Designing a minibinder for the UPF0178 protein SE_0451

This site on the UPF0178 protein SE_0451, from Staphylococcus epidermidis, poses a mixed chemical problem. A strand offers backbone hydrogen bonds, aromatic rings beside it offer nonpolar surface, and charges of both signs lie around them. All structures and binding outcomes here are predictions from modeled complexes, not measurements.

Target sequence: MKTNVIIDGDACPVVNSVIELTKGTGIFVTILRSFSHFSQQIQPEHVKIVYVDDGPDAVDYKIVELASNNDIVITQDYGLASLLIDKVHTVMHHKGNIYHSNNIQSLLDQRYLNAQIRRRGGRHKGPPPFTTEDRLKFEHAFRKIINQI

Starting binder, 94 residues: DLVIDDEDAPPNEISMSRDGQRYRLVYDADRGSAYLVQGPPNQPPPPSSRLSREQRRELRRLLRRKVRRARRRGKSLAAVFRRAIRRVARFRRR

Co-folded model of the target and the binder:
Amino acid sequence: MKTNVIIDGDACPVVNSVIELTKGTGIFVTILRSFSHFSQQIQPEHVKIVYVDDGPDAVDYKIVELASNNDIVITQDYGLASLLIDKVHTVMHHKGNIYHSNNIQSLLDQRYLNAQIRRRGGRHKGPPPFTTEDRLKFEHAFRKIINQI
Amino acid sequence: DLVIDDEDAPPNEISMSRDGQRYRLVYDADRGSAYLVQGPPNQPPPPSSRLSREQRRELRRLLRRKVRRARRRGKSLAAVFRRAIRRVARFRRR
């Protein structure tokens, strides 16, 4: 089986990085989107887009269905990542961090703490903007992973 | 505009093309759902039921009619595909 890179594609800032870094490598890319992000833009031959109907977690469920043990999944959703860690080769955040069973719990705990701050009327800062440094970090980590396959 | 391909498509899919782009509407009977693929096939696909010849014919007629109607009314292709996916999801209830 050829490796497939599966991207949780709604609001992912590294889609173009993945497309460019996989071009000519024999690795295919599958981008998951809801229909609110439908686009008729032509994609390279190694890229496909899967559109699912709108609904809570519809993209997440489809990613879990499509993913296999040789695949790399890119998502910012820690809940989805926790479902995939034992099913796929690698799960990555778009900032270049790799999810592991030992670090996923601390990430989920931070999400829980942030939700508690909001319930008490406190302010949790939104995510910082995605920077050039963030992109370079992702690209460096991603290159290492695809070169090992 | 939207060209619906020959019946040689895999039995769980309807293949279509428009403006150089290929689209496949894929039925997954085990989950009672459908989804749209632009580009090469997904691998490996989940287990799927076959669409009957009658269901394929119904979907082709629906797609042709809705695309023509959407073009006249300026509605998007995304709305047409979403309507088709929702129709396929109801097939298991028949």
């Amino acid at each position: 089986m050829k490796t497939n890179v599966i991207i949780d594609g709604d609001a992912c800032p590294v889609v173009n990085s993945v497309i460019e870094l996989t071009k000519g490598t024999g690795i295919f890319v599958t981008i998951l989107r809801s229909f609110s992000h439908f686009s008729q833009q032509i994609q390279p031959e190694h890229v496909k887009i899967v559109y699912v109907d709108d609904g809570p977690d519809a993209v997440d469920y489809k990613i879990v269905e499509l993913a296999s043990n040789n695949d790399i999944v890119i998502t910012q959703d820690y809940g989805l990542a926790s479902l995939l860690i034992d099913k796929v080769h690698t799960v990555m955040h778009h900032k270049g961090n790799i999810y592991h069973s030992n670090n996923i719990q601390s990430l989920l705990d931070q999400r829980y703490l942030n939700a508690q701050i909001r319930r008490r009327g406190g302010r949790h800062k939104g995510p910082p903007p995605f920077t050039t440094e963030d992109r370079l970090k992702f690209e460096h980590a991603f290159r290492k992973i695809i070169n090992q396959i | 505009d939207l060209v619906i391909d020959d019946e040689d498509a895999p039995p769980n899919e309807i293949s279509m093309s428009r403006d150089g782009q290929r689209y496949r509407l894929v039925y997954d009977a085990d989950r009672g759902s459908a989804y749209l693929v632009q580009g090469p096939p997904n691998q490996p696909p989940p287990p799927s039921s076959r669409l009957s010849r009658e269901q394929r014919r119904e979907l082709r007629r629906l797609l042709r009619r809705k695309v023509r109607r959407a073009r006249r009314r300026g509605k998007s292709l995304a709305a047409v595909f979403r309507r088709a996916i929702r129709r396929v999801a109801r097939f298991r209830r028949r």

At the start, the binder's fourth strand pairs with the target: binder L36 and Q38 make backbone hydrogen bonds to target Y51 and I49, respectively. The binder's second helix covers target F35 and F38 and forms salt bridges with target D53 and D54. Every mutation is on the binder.

Design 1. S to E at position 33 seems to diminish predicted affinity. On the fourth strand, serine only grazes target K62. Glutamate forms a salt bridge with it but also sits near target E65, so repulsion may outweigh the new attraction. The starting design stays.

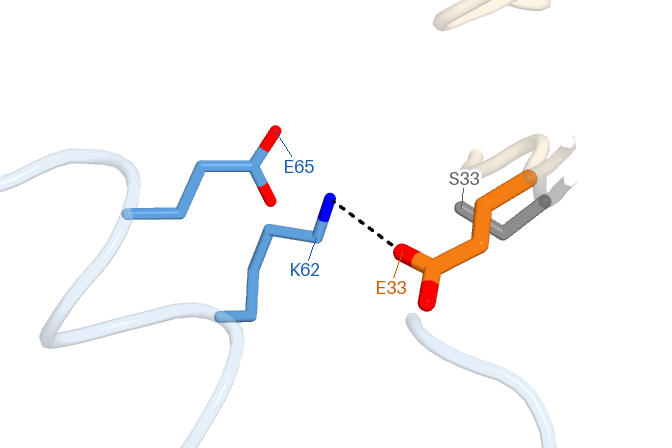
S to E at position 33, with the old side chain gray, the new one orange, and target K62 and E65 blue. Throughout, dashed lines are the polar contacts of just the one model drawn; the text counts only contacts that most of the models share.

Design 2. Q to M at position 38, N to L at position 42 and F to L at position 81: predicted binding is level with the start. Methionine keeps the strand pairing and lies against target Q40 and Y51. Binder L42 gives up a hydrogen bond to target K48, and binder L81 loses touch with target F38. Gains and losses may cancel, and nothing is kept.

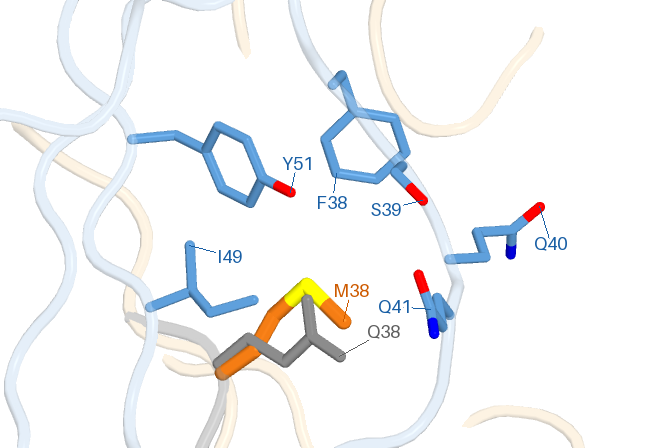
Q to M at position 38, with target Q40, Q41, I49 and Y51.

Design 3. For R to H at position 18, Q to M at position 38 and F to L at position 81, the predicted verdict is favorable. Methionine trades a hydrogen bond to the backbone of target Q41 for packing against target Y51. Binder L81 now reaches both target F35 and F38, while position 18 still only brushes target Q40. No single mutation can take the credit, and all three carry forward.

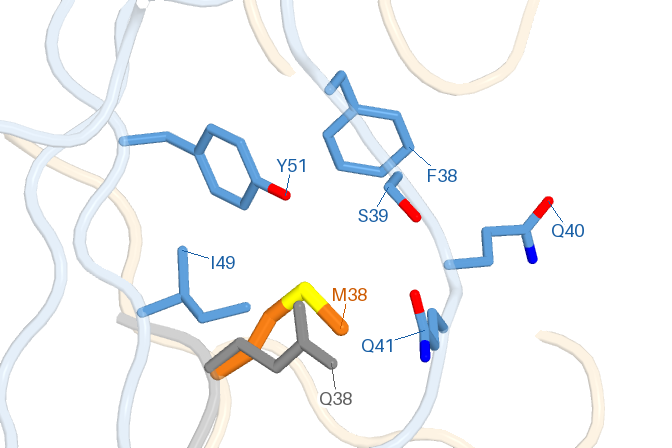
Q to M at position 38, near target F38, Q41, I49 and Y51.

Design 4. Carrying S to T at position 33, N to L at position 42 and K to E at position 66, the binder is predicted to bind like the best design so far. Leucine, in a loop, replaces the hydrogen bond to target K48 with nonpolar contact, perhaps an even exchange. The other two positions make no lasting contact. None is retained.

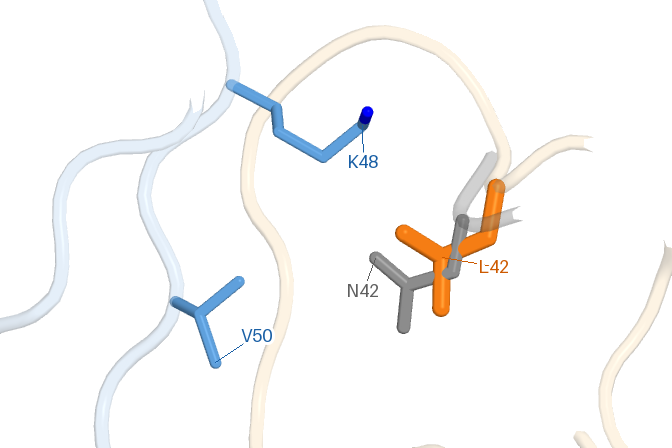
N to L at position 42, with target K48 and V50.

Design 5. Under S to T at position 33 alone, modeled binding is worse. Threonine only skims target K62, which explains little. Elsewhere, binder N42 loses its hydrogen bond to target K48, and binder R24 and D28 approach like charges on target K48 and E65, so the cost may be indirect. Serine stays.

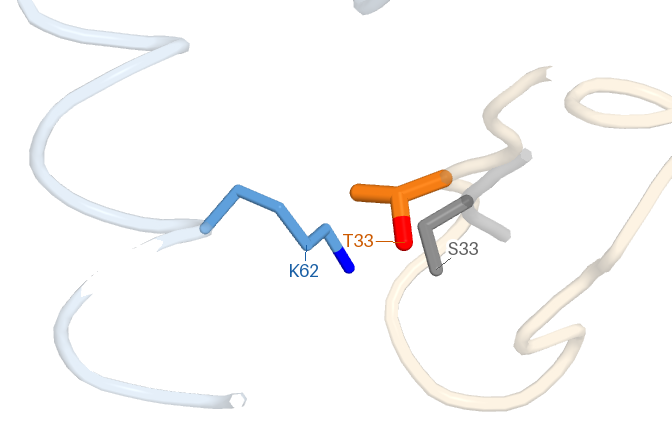
S to T at position 33, beside target K62.

Design 6. With R to Q at position 24, D to A at position 30 and M to Q at position 38 in place, the binder appears in the model to match the best design so far. Positions 24 and 30 hold no stable contact. Glutamine 38 of the binder hydrogen-bonds to target Y51 and the target Q41 backbone, possibly compensating for methionine's lost packing. The mutations are dropped.

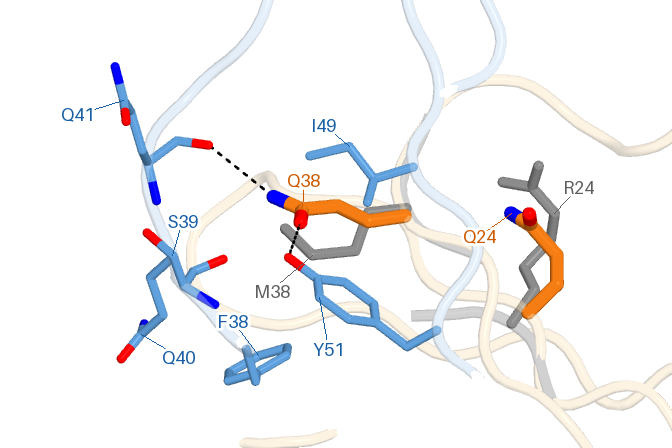
M to Q at position 38 and R to Q at position 24, with target Q41, I49 and Y51.

Design 7. Together, S to T at position 33, N to L at position 42 and V to M at position 88 seem to enhance predicted affinity. Leucine exchanges a hydrogen bond for packing against target K48 and V50, whose hydrocarbon portions plausibly suit it. Binder T33 grazes target D54, and binder M88 has no regular target partner. Design 4 shares the first two mutations without a gain, so the credit belongs to the combination, which becomes the best design so far.

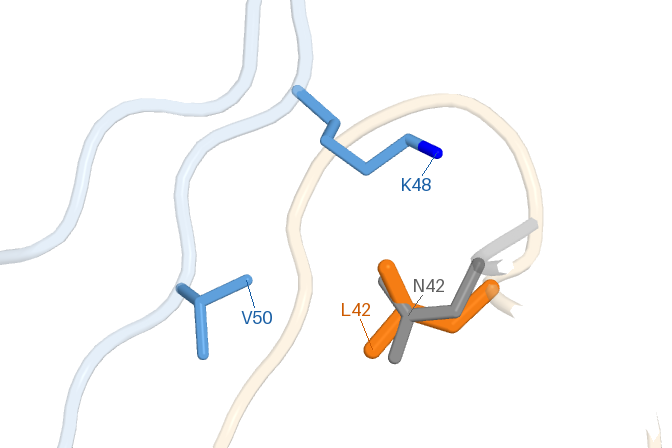
N to L at position 42, alongside target K48 and V50.

Design 8. D to E at position 5, T to S at position 33 and M to Q at position 38: predicted binding is probably down. The first two leave their own contacts unchanged. Glutamine regains the hydrogen bond to target Q41 but loses methionine's packing against target F38 and Y51, and binder R31 loses its salt bridge with target E65. Either loss could matter. Nothing carries forward.

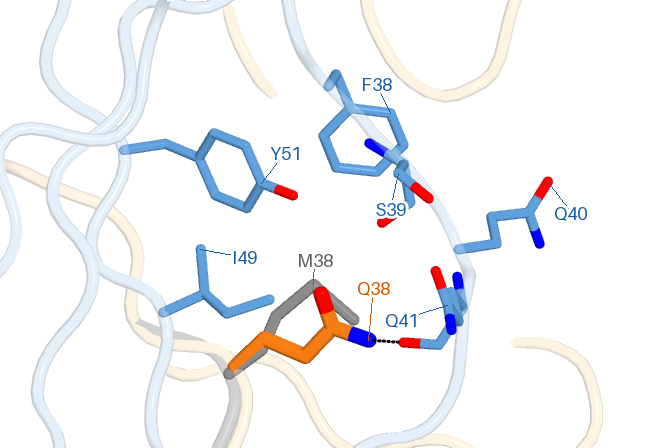
M to Q at position 38, with target F38, Q41, I49 and Y51.

Design 9. For S to T at position 17, the computed verdict is favorable. Neither side chain keeps contact with the target, so the interface does not explain the gain. Threonine's branched side chain generally favors strands and may steady the binder's second strand here. It joins the best design so far.

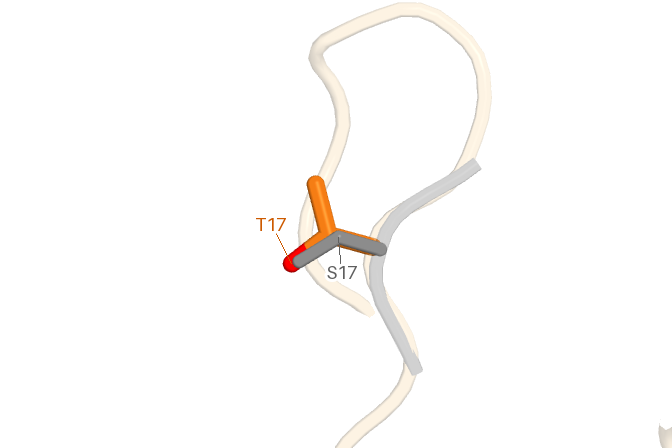
S to T at position 17, with no target residue near enough to draw.

Design 10. Carrying L to M at position 36, the binder is expected to bind like the best design so far. Both side chains nestle among target F35, F38 and Y51, and the backbone bond to target Y51 persists. This aromatic cluster seems to accept either aliphatic residue. Leucine remains.

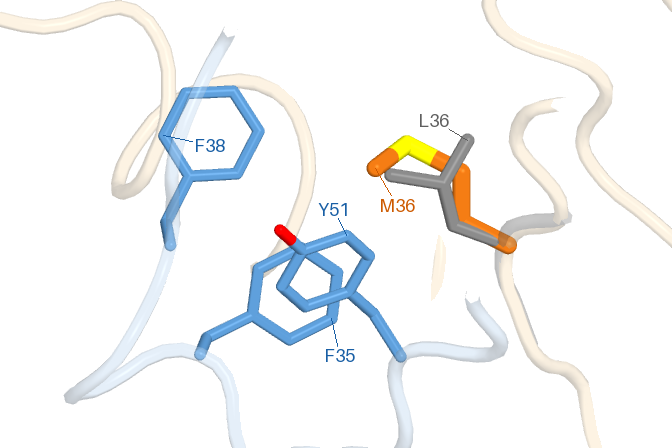
L to M at position 36, with target F35, F38 and Y51.

Design 11. Under L to F at position 36, G to I at position 39 and P to T at position 40, predicted binding is far worse. Beforehand, the leucine meets the aromatic cluster, the glycine skims target V47 and K48, and the proline rests on target K48. The mutant cannot be placed reliably, so its contacts are unknown. Crowding or an altered loop shape are possible causes. All three are discarded.

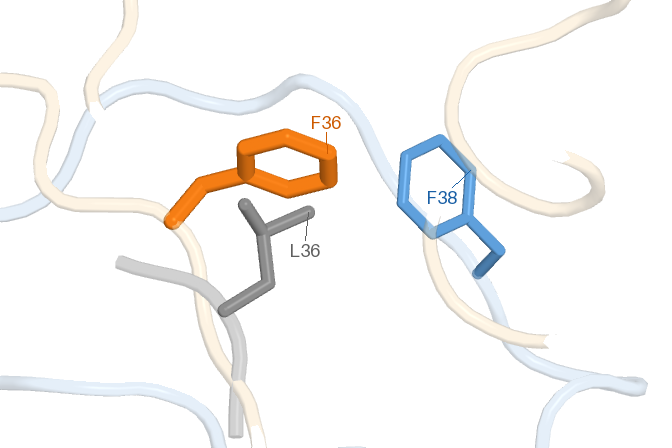
L to F at position 36, with the old binder overlaid on the new pose and target F38 drawn.

Design 12. With M to K at position 38 in place, the binder is predicted to slightly underperform the best design so far. Lysine preserves the strand pairing, touches target I49 and hydrogen-bonds to the backbone of target S39 and Q41. It no longer packs against target Y51, and the new bonds may not quite repay that loss and the cost of drawing a charge out of water. Methionine stays.

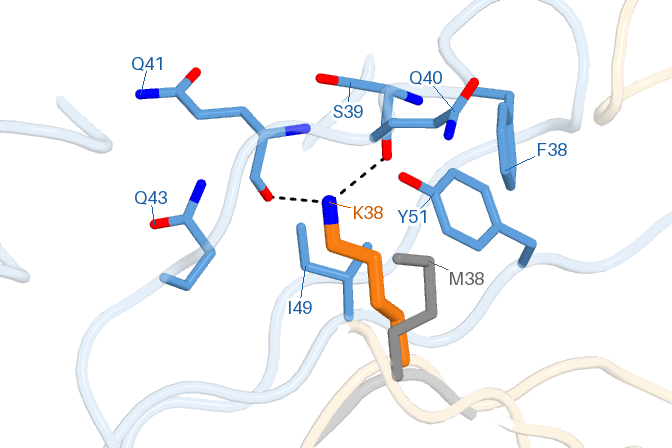
M to K at position 38, with target S39, Q41, I49 and Y51.

Design 13. M to Q at position 38, V to I at position 67 and A to L at position 84 seem to diminish modeled affinity. Glutamine keeps the packing against target Y51 and adds hydrogen bonds, so its contacts do not explain the decline. The two helix mutations lack lasting target contacts but might disturb the binder's own packing, and binder L36 loses touch with target F38. None is adopted.

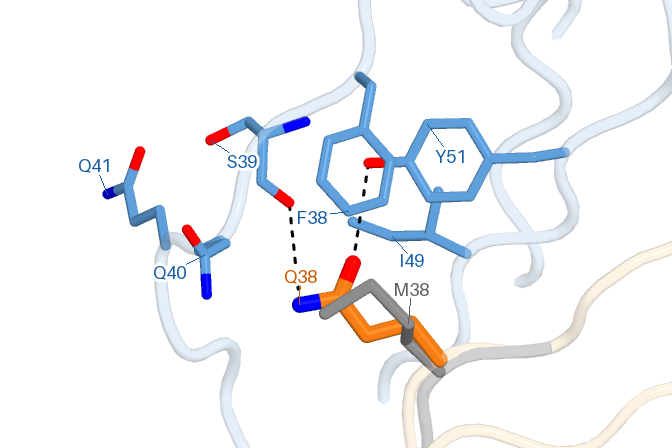
M to Q at position 38, with target F38, S39, I49 and Y51.

Design 14. A to D at position 9, M to Q at position 38 and G to N at position 39: predicted binding is sharply down. Position 9 has no stable contact, glutamine still meets target I49 and Y51, and asparagine adds hydrogen bonds to the backbone of target P44 and V47. Glycine may allow a loop shape that larger residues strain, which would also fit design 11, though neither design isolates it. The set is dropped.

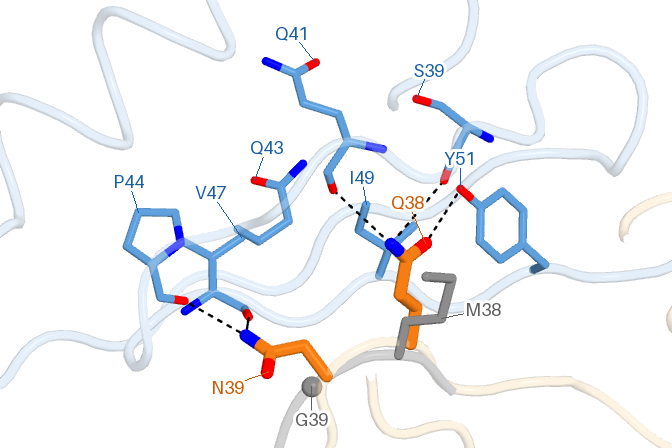
M to Q at position 38 and G to N at position 39, with target P44, V47, I49 and Y51.

Design 15. For Y to E at position 23, M to D at position 38 and R to H at position 86, the predicted verdict is strongly unfavorable. The old residues supply, respectively, a hydrogen bond to target Q40, packing against target Y51 and a salt bridge with target D53. The new complex is too uncertain to interpret, but altering all three while adding two acids plausibly undermines the interface. None is kept.

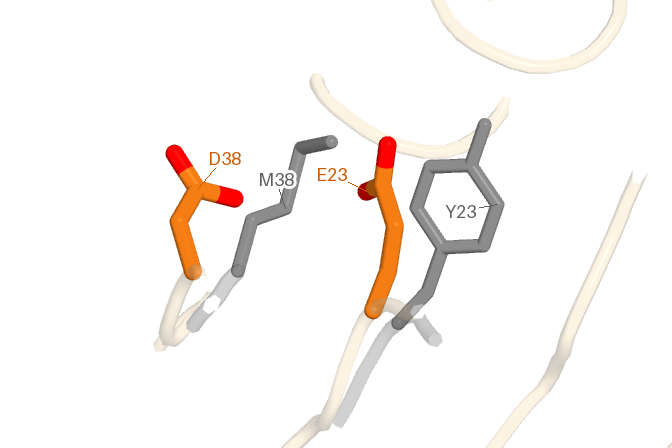
M to D at position 38 and Y to E at position 23, with the old binder overlaid on the new pose and no target residue near enough to draw.

Design 16. Carrying P to Q at position 41, the binder is predicted to bind like the best design so far. This loop position loses its backbone hydrogen bond to target K48, while binder V37 gains packing against that lysine, possibly in compensation. Proline stays.

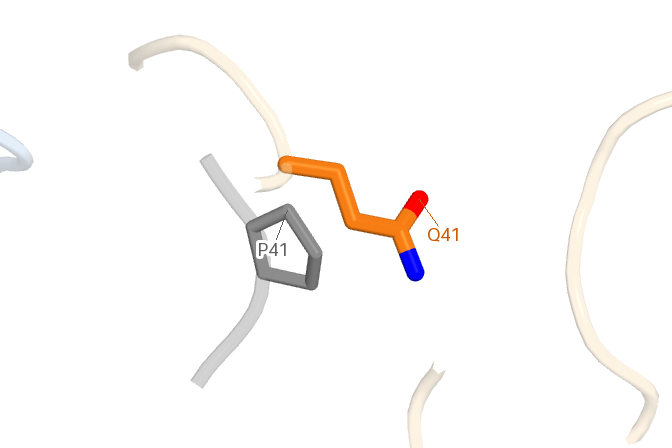
P to Q at position 41, with no target residue close enough to show.

The overall best is design 9, predicted to bind far better than the start, with a confidently modeled interface. Its new residues are T17, H18, T33, M38, L42, L81 and M88.

Final binder: DLVIDDEDAPPNEISMTHDGQRYRLVYDADRGTAYLVMGPPLQPPPPSSRLSREQRRELRRLLRRKVRRARRRGKSLAAVLRRAIRRMARFRRR

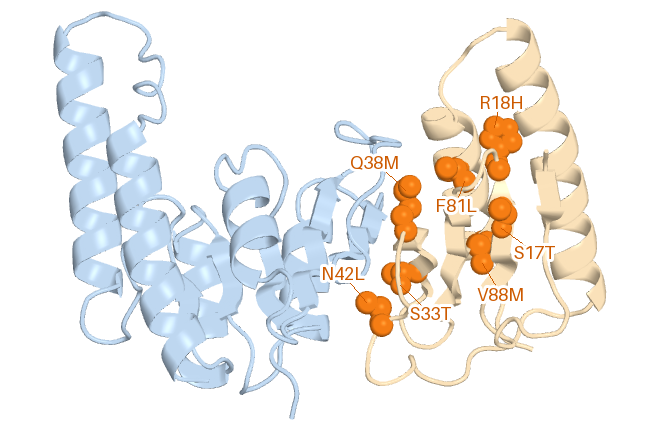
The final complex, with the target pale blue, the binder pale orange, and side chains that differ from the start as orange spheres.

The predictions favor a binder that pairs its backbone with target Y51 and I49 through positions 36 and 38. Position 36 takes leucine or methionine against the aromatic cluster. At position 38, methionine slightly outdoes lysine, and designs restoring glutamine at best break even. Around this core, the best design covers target F38 with nonpolar A78 and L81, meets target K48 with P40 and L42, and hydrogen-bonds to target Q40 through Q21 and Y23. Its R31 pairs with target E65, and its R82 and R86 with target D53. Away from the interface, threonine is favored at binder position 17.

The predictions argue against glutamate at binder position 33, near target E65. On evidence from combined mutations only, they also discourage replacing binder G39, or putting acids at positions 23 and 38 while removing binder R86. Extra hydrogen bonds or salt bridges do not by themselves ensure better predicted binding at this site.